# Designing a helical minibinder for ankyrin repeat domain-containing protein 37

Target, human ankyrin repeat domain-containing protein 37: MLLLDCNPEVDGLKHLLETGASVNAPPDPCKQSPVHLAAGSGLACFLLWQLQTGADLNQQDVLGEAPLHKAAKVGSLECLSLLVASDAQIDLCNKNGQTAEDLAWSCGFPDCAKFLTTIKCMQTIKASEHPDRNDCVAVLRQKRSLGSVENTSGKRKC

Starting binder, 64 residues: PSKKEIKRRFKKYRKPMNRRIDAFIAMLEASGEEAAQKAAKALKRELRLFKGFRKEVMAFLDNN

Predicted starting complex, target first:
Amino acid sequence: MLLLDCNPEVDGLKHLLETGASVNAPPDPCKQSPVHLAAGSGLACFLLWQLQTGADLNQQDVLGEAPLHKAAKVGSLECLSLLVASDAQIDLCNKNGQTAEDLAWSCGFPDCAKFLTTIKCMQTIKASEHPDRNDCVAVLRQKRSLGSVENTSGKRKC
Amino acid sequence: PSKKEIKRRFKKYRKPMNRRIDAFIAMLEASGEEAAQKAAKALKRELRLFKGFRKEVMAFLDNN
Repeated sequence: MLLLDCNPEVDGLKHLLETGASVNAPPDPCKQSPVHLAAGSGLACFLLWQLQTGADLNQQDVLGEAPLHKAAKVGSLECLSLLVASDAQIDLCNKNGQTAEDLAWSCGFPDCAKFLTTIKCMQTIKASEHPDRNDCVAVLRQKRSLGSVENTSGKRKC
Repeated sequence: PSKKEIKRRFKKYRKPMNRRIDAFIAMLEASGEEAAQKAAKALKRELRLFKGFRKEVMAFLDNN
């Protein structure tokens, strides 16, 4: 019997729960979260479980990669679409200036890349129809130093 | 977190997340784009598989 026989995602989660591994486990030295690992392994049920327990889906690892990048690199349309449905930021760039869409193209997953293109277009249309004027962010600490915000994500539109 | 806290978090976020995913699927189906249609089909399949996954995980938590 295989270690991951009938449902490998269930067996993996059961193993984690049985060993007492928890959010108290030391973080991955590469700054990868369980969401990174699920997305990079194409484990969509495990990913959805983590999203339903409130996991952070935009954390970037030592390569500057969010879970969305990892899903793109392995061609998991399921994980990509779950992450996007959960409002993952699709325009984040890794340390090489690549978005998840760029990685999907370069790794040979055109369905994933075209999906992300479609979502970018939808988000652009949504922004133009309903310009975000939510000045609740103005309560944040006078963020005019935010000129650097443009530079922080300056490659996302490449 | 304890098994009890894990169950509490799951109950708190399950319905809002399901509503979000269902709305996202509807948006993808309405778009008419082939890539969006493929993603909608993939999400629907995963939601069906997740029902079984969830039942097994919850049964495990109830027994431990």

The binder lays two helices along an extended, mostly helical site. At one end, target Val10, Leu13 and Leu17 offer a nonpolar surface. The middle includes target Cys45, Leu48, Trp49 and Gln52, and the site continues past Glu78 and Leu82 to Phe115 and Ile119.

All structures and binding effects described here are computed, and none has been measured. Each variant is built on and compared with the best design so far, called the baseline.

## 1. K38W

Binder Lys38, on the second helix, forms a salt bridge with target Asp111. Tryptophan here leaves predicted affinity about the same. Its ring still rests against Asp111, suggesting that the charge pair is dispensable. The change is not kept.

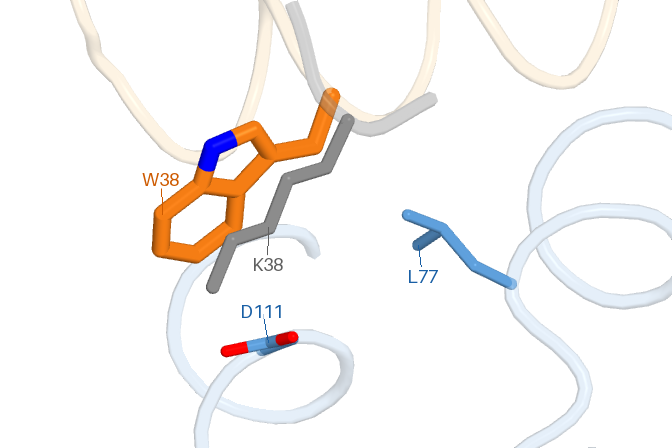
K38W beside target Leu77 and Asp111, with the old side chain gray, the new one orange and target residues blue. Here and below, any dashes link polar atoms that lie close in one sampled model; a bond that most other predictions lack is treated as absent in the text.

## 2. I6M+Y13S+A39L

On the first helix, binder Ile6 touches target Trp49, and Tyr13 covers Gln52, Thr53 and Gly54. On the second, Ala39 faces target Leu77 and Phe115. The variant is predicted to destabilize the complex and is dropped.

Met6 shifts to target Leu17 and Thr53, Ser13 reaches only Gln52, and Leu39 adds Ser81. Lost aromatic coverage or crowding at position 39 could be responsible.

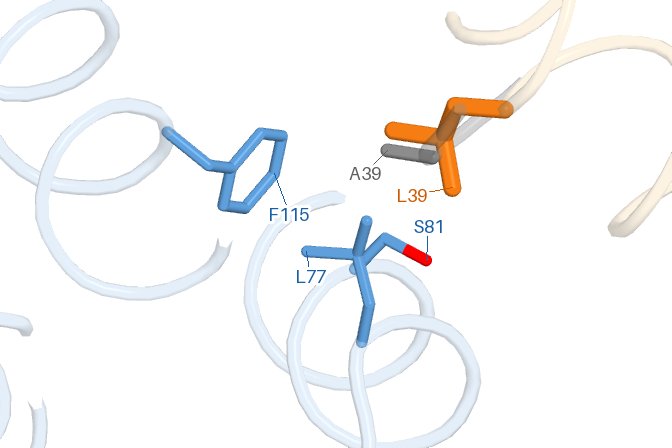
A39L with target Leu77, Ser81 and Phe115.

## 3. F60Y

Near the binder's C-terminus, Phe60 lies against target Lys14, Leu17 and Glu18. The prediction is essentially unchanged, so the baseline stays. Tyrosine keeps these contacts and hydrogen-bonds to Glu18, perhaps gaining little because water competes for the same groups.

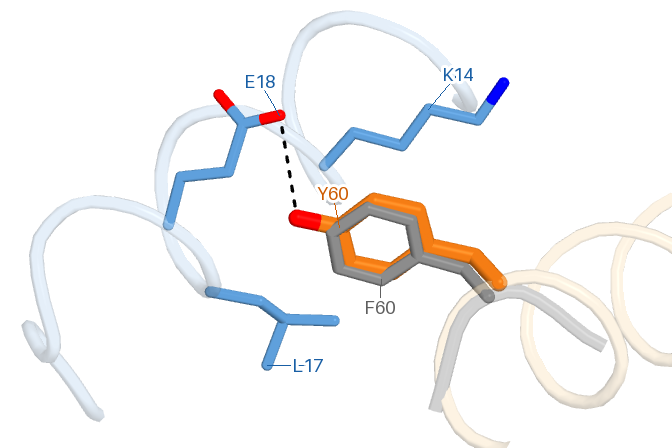
F60Y with target Lys14, Leu17 and Glu18.

## 4. N18D+F24M+L28N

Along the first helix, binder Asn18 hydrogen-bonds to target Gln52, Phe24 sits among Ser81, Val84, Ala85, Phe115 and Ile119, and Leu28 meets Phe115. Together the changes are expected to reduce affinity, and they are discarded.

Asp18 keeps the hydrogen bond, but Met24 loses target Ser81 and Phe115, and Asn28 only grazes the surface. Packing is thinner, though that alone need not explain the result.

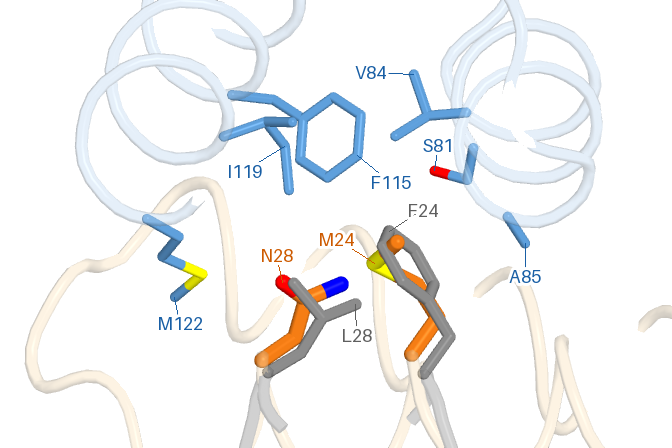
F24M and L28N near target Val84, Ala85, Phe115 and Ile119.

## 5. L28N+E46Q+E56A

Binder Leu28 contacts target Phe115, and Glu56 contacts Val10. Binder Glu46, midway along the second helix, touches target Ala44 and the like-charged Glu78. The variant comes out level in the prediction and is set aside.

Gln46 keeps both neighbors without the repulsion, Ala56 adds target Leu4, and Asn28 again makes scant contact. The effects may be small or may cancel.

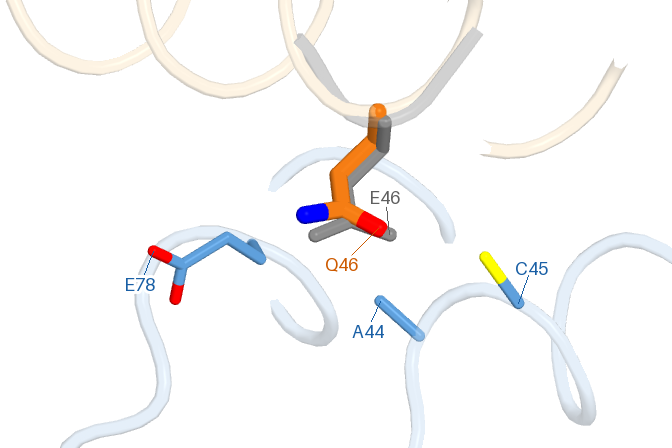
E46Q with target Ala44, Cys45 and Glu78.

## 6. F10K+N18Y+E46N

Binder Phe10 leans on target Trp49 and Gln52, Asn18 bonds to Gln52, and Glu46 adjoins Ala44 and Glu78. These changes are expected neither to help nor to hurt, and none is kept.

Lys10 retains the ring's partners, Tyr18 finds no lasting contact, and Asn46 touches only target Glu78. The hydrogen bond from position 18 appears nonessential.

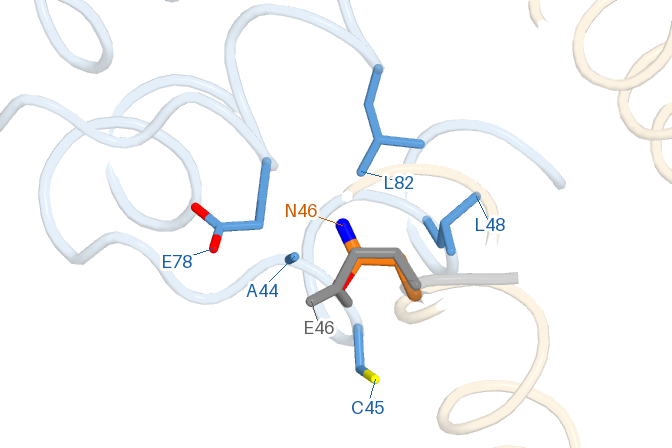
E46N among target Ala44, Cys45, Leu48, Glu78 and Leu82.

## 7. R14K+M17N+M27V

On the first helix, binder Arg14 brushes target Gln52, Met17 rests on Leu51 and Gln52, and Met27 meets Met122. Predicted affinity hardly moves, and the baseline stands.

Lys14 and Asn17 make little or no contact, while Val27 still reaches target Met122. Binder Ile6 and Phe10 leave target Trp49 for other partners, so this helix seems to tolerate some repositioning.

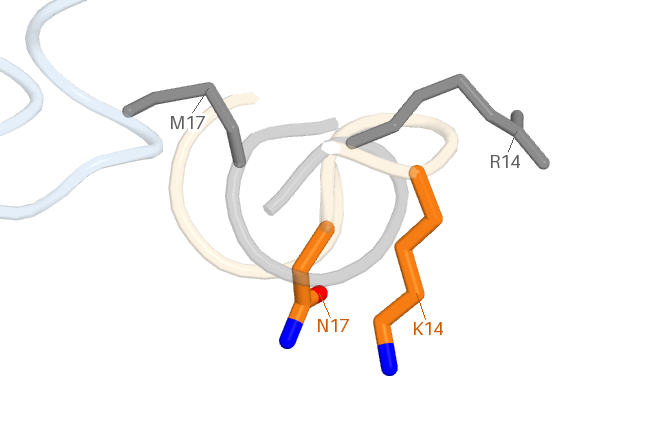
M17N and R14K, with the old binder overlaid on the new pose and no target residue near enough to draw.

## 8. R14S+F24L+F60Y

Binder Arg14 skims target Gln52, Phe24 spans the patch from Ser81 to Ile119, and Phe60 covers Lys14, Leu17 and Glu18. The prediction is roughly a tie, so nothing carries forward.

Ser14 stays marginal and Tyr60 again bonds to target Glu18. Leu24 keeps only target Val84 and Ala85, so a smaller nonpolar residue seems tolerable, at least in this combination.

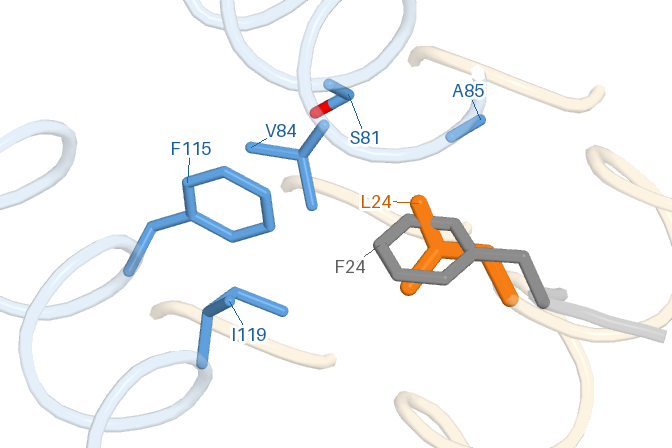
F24L with target Ser81, Val84, Ala85, Phe115 and Ile119.

## 9. M17L+L43Q+E46F

Binder Met17 touches target Leu51 and Gln52, Leu43 touches Ser81 and Leu82, and Glu46 touches Ala44 and Glu78. The modelled complex is about as stable as before, and the baseline remains.

Binder Leu17 adds target Ser86, and Gln43 keeps leucine's partners. The new ring at 46 reaches target Ala44, Cys45, Leu48 and Leu82. Its packing may be offset by putting a polar amide at 43.

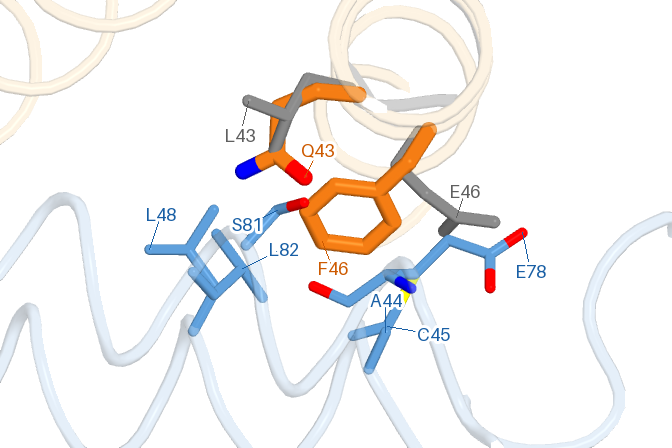
E46F and L43Q near target Ala44, Cys45, Leu48, Ser81 and Leu82.

## 10. E46I+L49R+F60Y

Binder Glu46 sits by target Ala44 and Glu78, Leu49 grazes Cys45, and Phe60 meets Lys14, Leu17 and Glu18. This variant is predicted to stabilize the complex and becomes the baseline.

Ile46 adds contact with target Leu82, Arg49 forms a salt bridge with Glu78, and Tyr60 hydrogen-bonds to Glu18. Since F60Y alone is neutral, better packing and charge matching around Glu78 are plausible causes, though neither of the other changes is isolated.

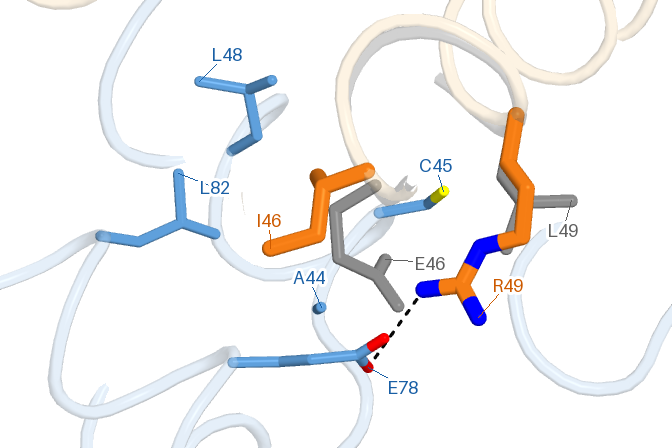
E46I and L49R with target Ala44, Cys45, Leu48, Glu78 and Leu82.

## 11. R9H+K38L+F53M

Binder Arg9 touches target Thr53, and Lys38 pairs with Asp111. Binder Phe53 nestles among target Glu9, Val10, Leu13, Cys45, Phe46 and Trp49. The variant comes out behind in the prediction and is dropped.

His9 adds target Trp49 and Gln52, Leu38 loses the salt bridge, and Met53 loses Phe46 and Trp49. Because variant 1 tolerates losing that bridge, the missing aromatic packing is a likelier cause.

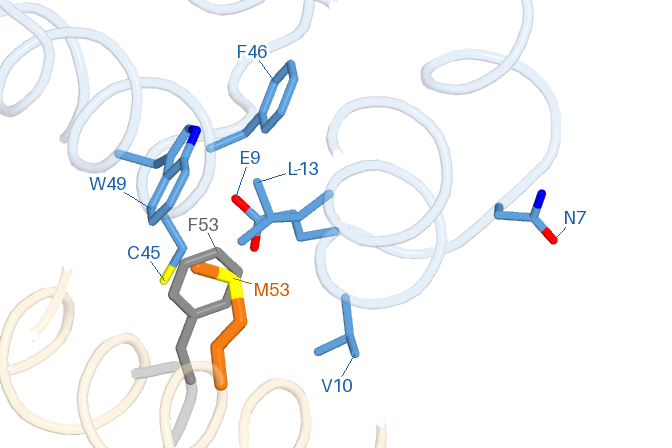
F53M among target Val10, Leu13, Cys45, Phe46 and Trp49.

## 12. V57A

Binder Val57, a helical turn beyond Phe53, contacts target Leu13 and Trp49. Alanine is expected to enhance affinity slightly, and it joins the baseline.

It keeps the same partners, so the contacts do not explain the gain. Alanine's greater helix propensity or an easier fit may contribute.

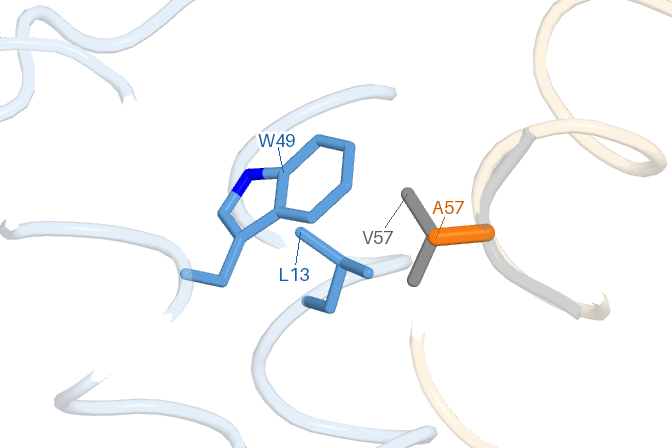
V57A with target Leu13 and Trp49.

## 13. N18D+R49L+F50Y

Binder Asn18 bonds to target Gln52, Arg49 now pairs with Glu9 and Glu78, and Phe50 lies against Cys45, Leu48, Trp49 and Gln52. The combination comes out ahead in the prediction and is carried forward.

Tyr50 preserves the ring's packing and adds a hydrogen bond to target Gln52, which Asp18 also engages. The restored Leu49 touches target Asp5, so arginine's salt bridges appear dispensable. The hydroxyl is a plausible contributor, but it is not tested alone.

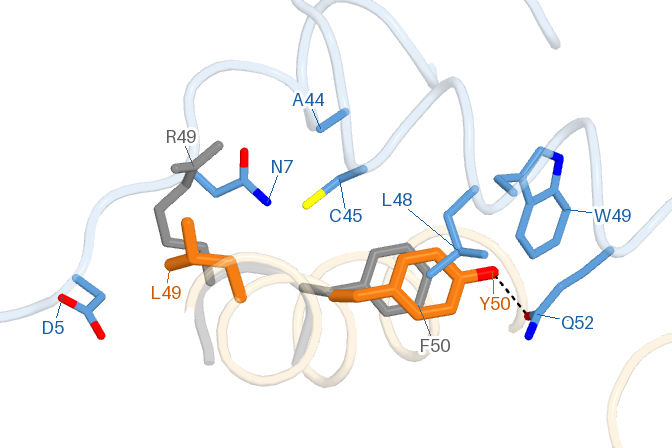
F50Y and R49L near target Asp5, Cys45, Leu48, Trp49 and Gln52.

## 14. L47Q+R48K+Y60F

Binder Leu47 lightly contacts target Leu48, Arg48 forms a salt bridge with Asp5, and Tyr60 now touches only Leu17. The changes are expected to hurt and are not kept.

Neither Gln47 nor Lys48 holds a steady contact, while Phe60 regains target Lys14 and Glu18. The cost may lie in the polar residue at 47, the lost bridge or the missing hydroxyl; the contacts cannot separate them.

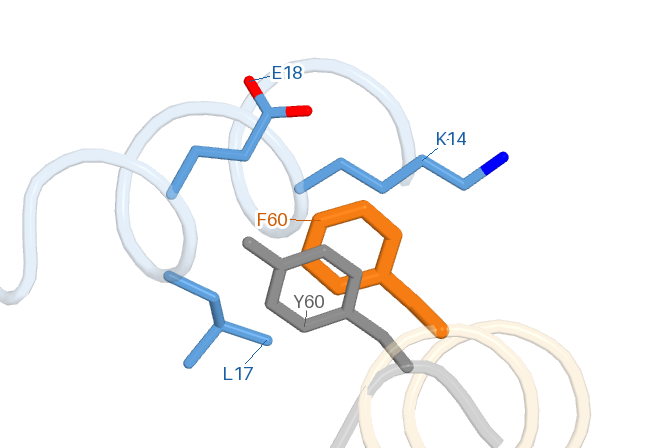
Y60F with target Lys14, Leu17 and Glu18.

## 15. R9L+R48K+F53W

Binder Arg9 rests on target Thr53, Arg48 pairs with Asp5, and Phe53 occupies the patch around Leu13 and Trp49. No clear difference in affinity is predicted, and the baseline holds.

Leu9 keeps its contact, and Lys48 again disengages. Trp53 retains phenylalanine's partners and hydrogen-bonds to target Asn7. A larger aromatic seems to fit, and the lost bridge is either minor or compensated.

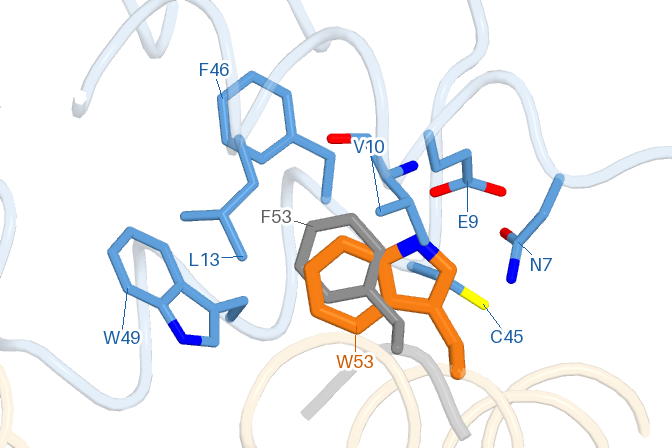
F53W among target Asn7, Val10, Leu13, Phe46 and Trp49.

## 16. R9K+Y50F+Y60F

Binder Arg9 meets target Thr53, Tyr50 hydrogen-bonds to Gln52 from the center of the site, and Tyr60 meets Leu17. The variant is predicted to destabilize the complex and is discarded.

Lys9 keeps its partner, and Phe60 adds target Lys14 and Glu18. Phe50 packs as before but cannot form the hydrogen bond. This fits a useful hydroxyl at 50, although Y60F, shared with variant 14, may also contribute.

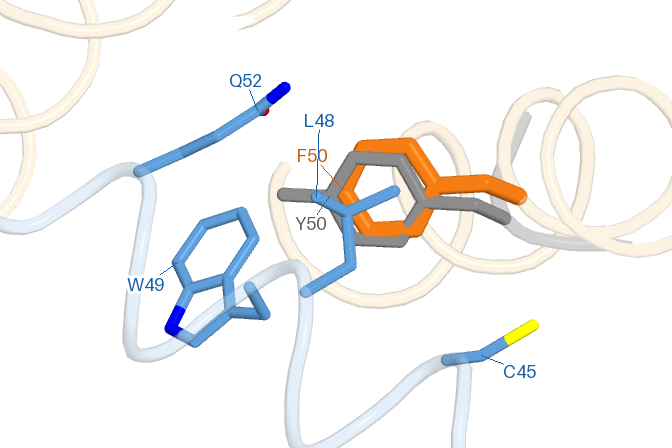
Y50F with target Cys45, Leu48, Trp49 and Gln52.

## 17. L43N+R48N+E56M

Binder Leu43 lies on target Ser81 and Leu82, Arg48 pairs with Asp5, and Glu56 touches Val10. These changes are expected to reduce affinity greatly, so the baseline stays.

Asn43 hydrogen-bonds to target Ser81 but leaves Leu82, Asn48 loses the salt bridge, and Met56 moves to Pro8. Since Gln43 keeps that packing in the neutral variant 9, asparagine may be too short, with the other losses adding to the cost.

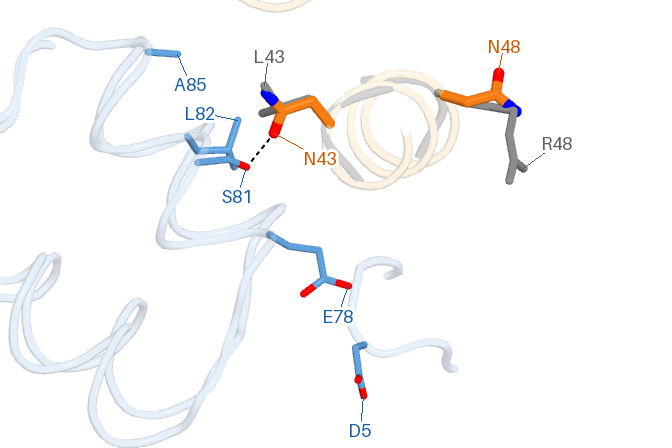
L43N and R48N near target Asp5, Glu78, Ser81, Leu82 and Ala85.

## What this target wants from a binder

The best design overall is variant 13: PSKKEIKRRFKKYRKPMDRRIDAFIAMLEASGEEAAQKAAKALKRILRLYKGFRKEAMAYLDNN

It carries N18D+E46I+F50Y+V57A+F60Y and comes out far ahead of the start in the prediction, with a confidently modelled interface.

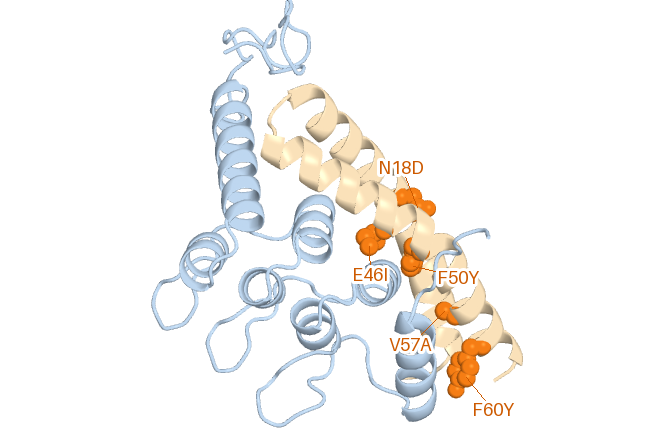
The final complex, with the target pale blue, the binder pale orange and side chains that differ from the start as orange spheres.

The predictions favor a largely nonpolar face on the binder's second helix. At its center, they prefer tyrosine at 50, packing by target Trp49 and bonding to Gln52, and phenylalanine or tryptophan at 53. Around these, they favor isoleucine at 46 beside target Glu78, a residue at 43 long enough to reach Leu82, and, slightly, alanine at 57. Tyrosine at 60 is retained, though neutral alone.

On the first helix, the favored design covers the target with binder Phe10, Tyr13 and Phe24, while Asp18 bonds to target Gln52. This helix tolerates several substitutions, and the salt bridges from binder positions 38 and 49 appear optional.

The predictions disfavor combinations that put short polar residues at 13 or 43, methionine in place of the rings at 24 or 53, or phenylalanine in place of the tyrosines at 50 and 60. Most of these preferences come from grouped changes, so each remains an inference.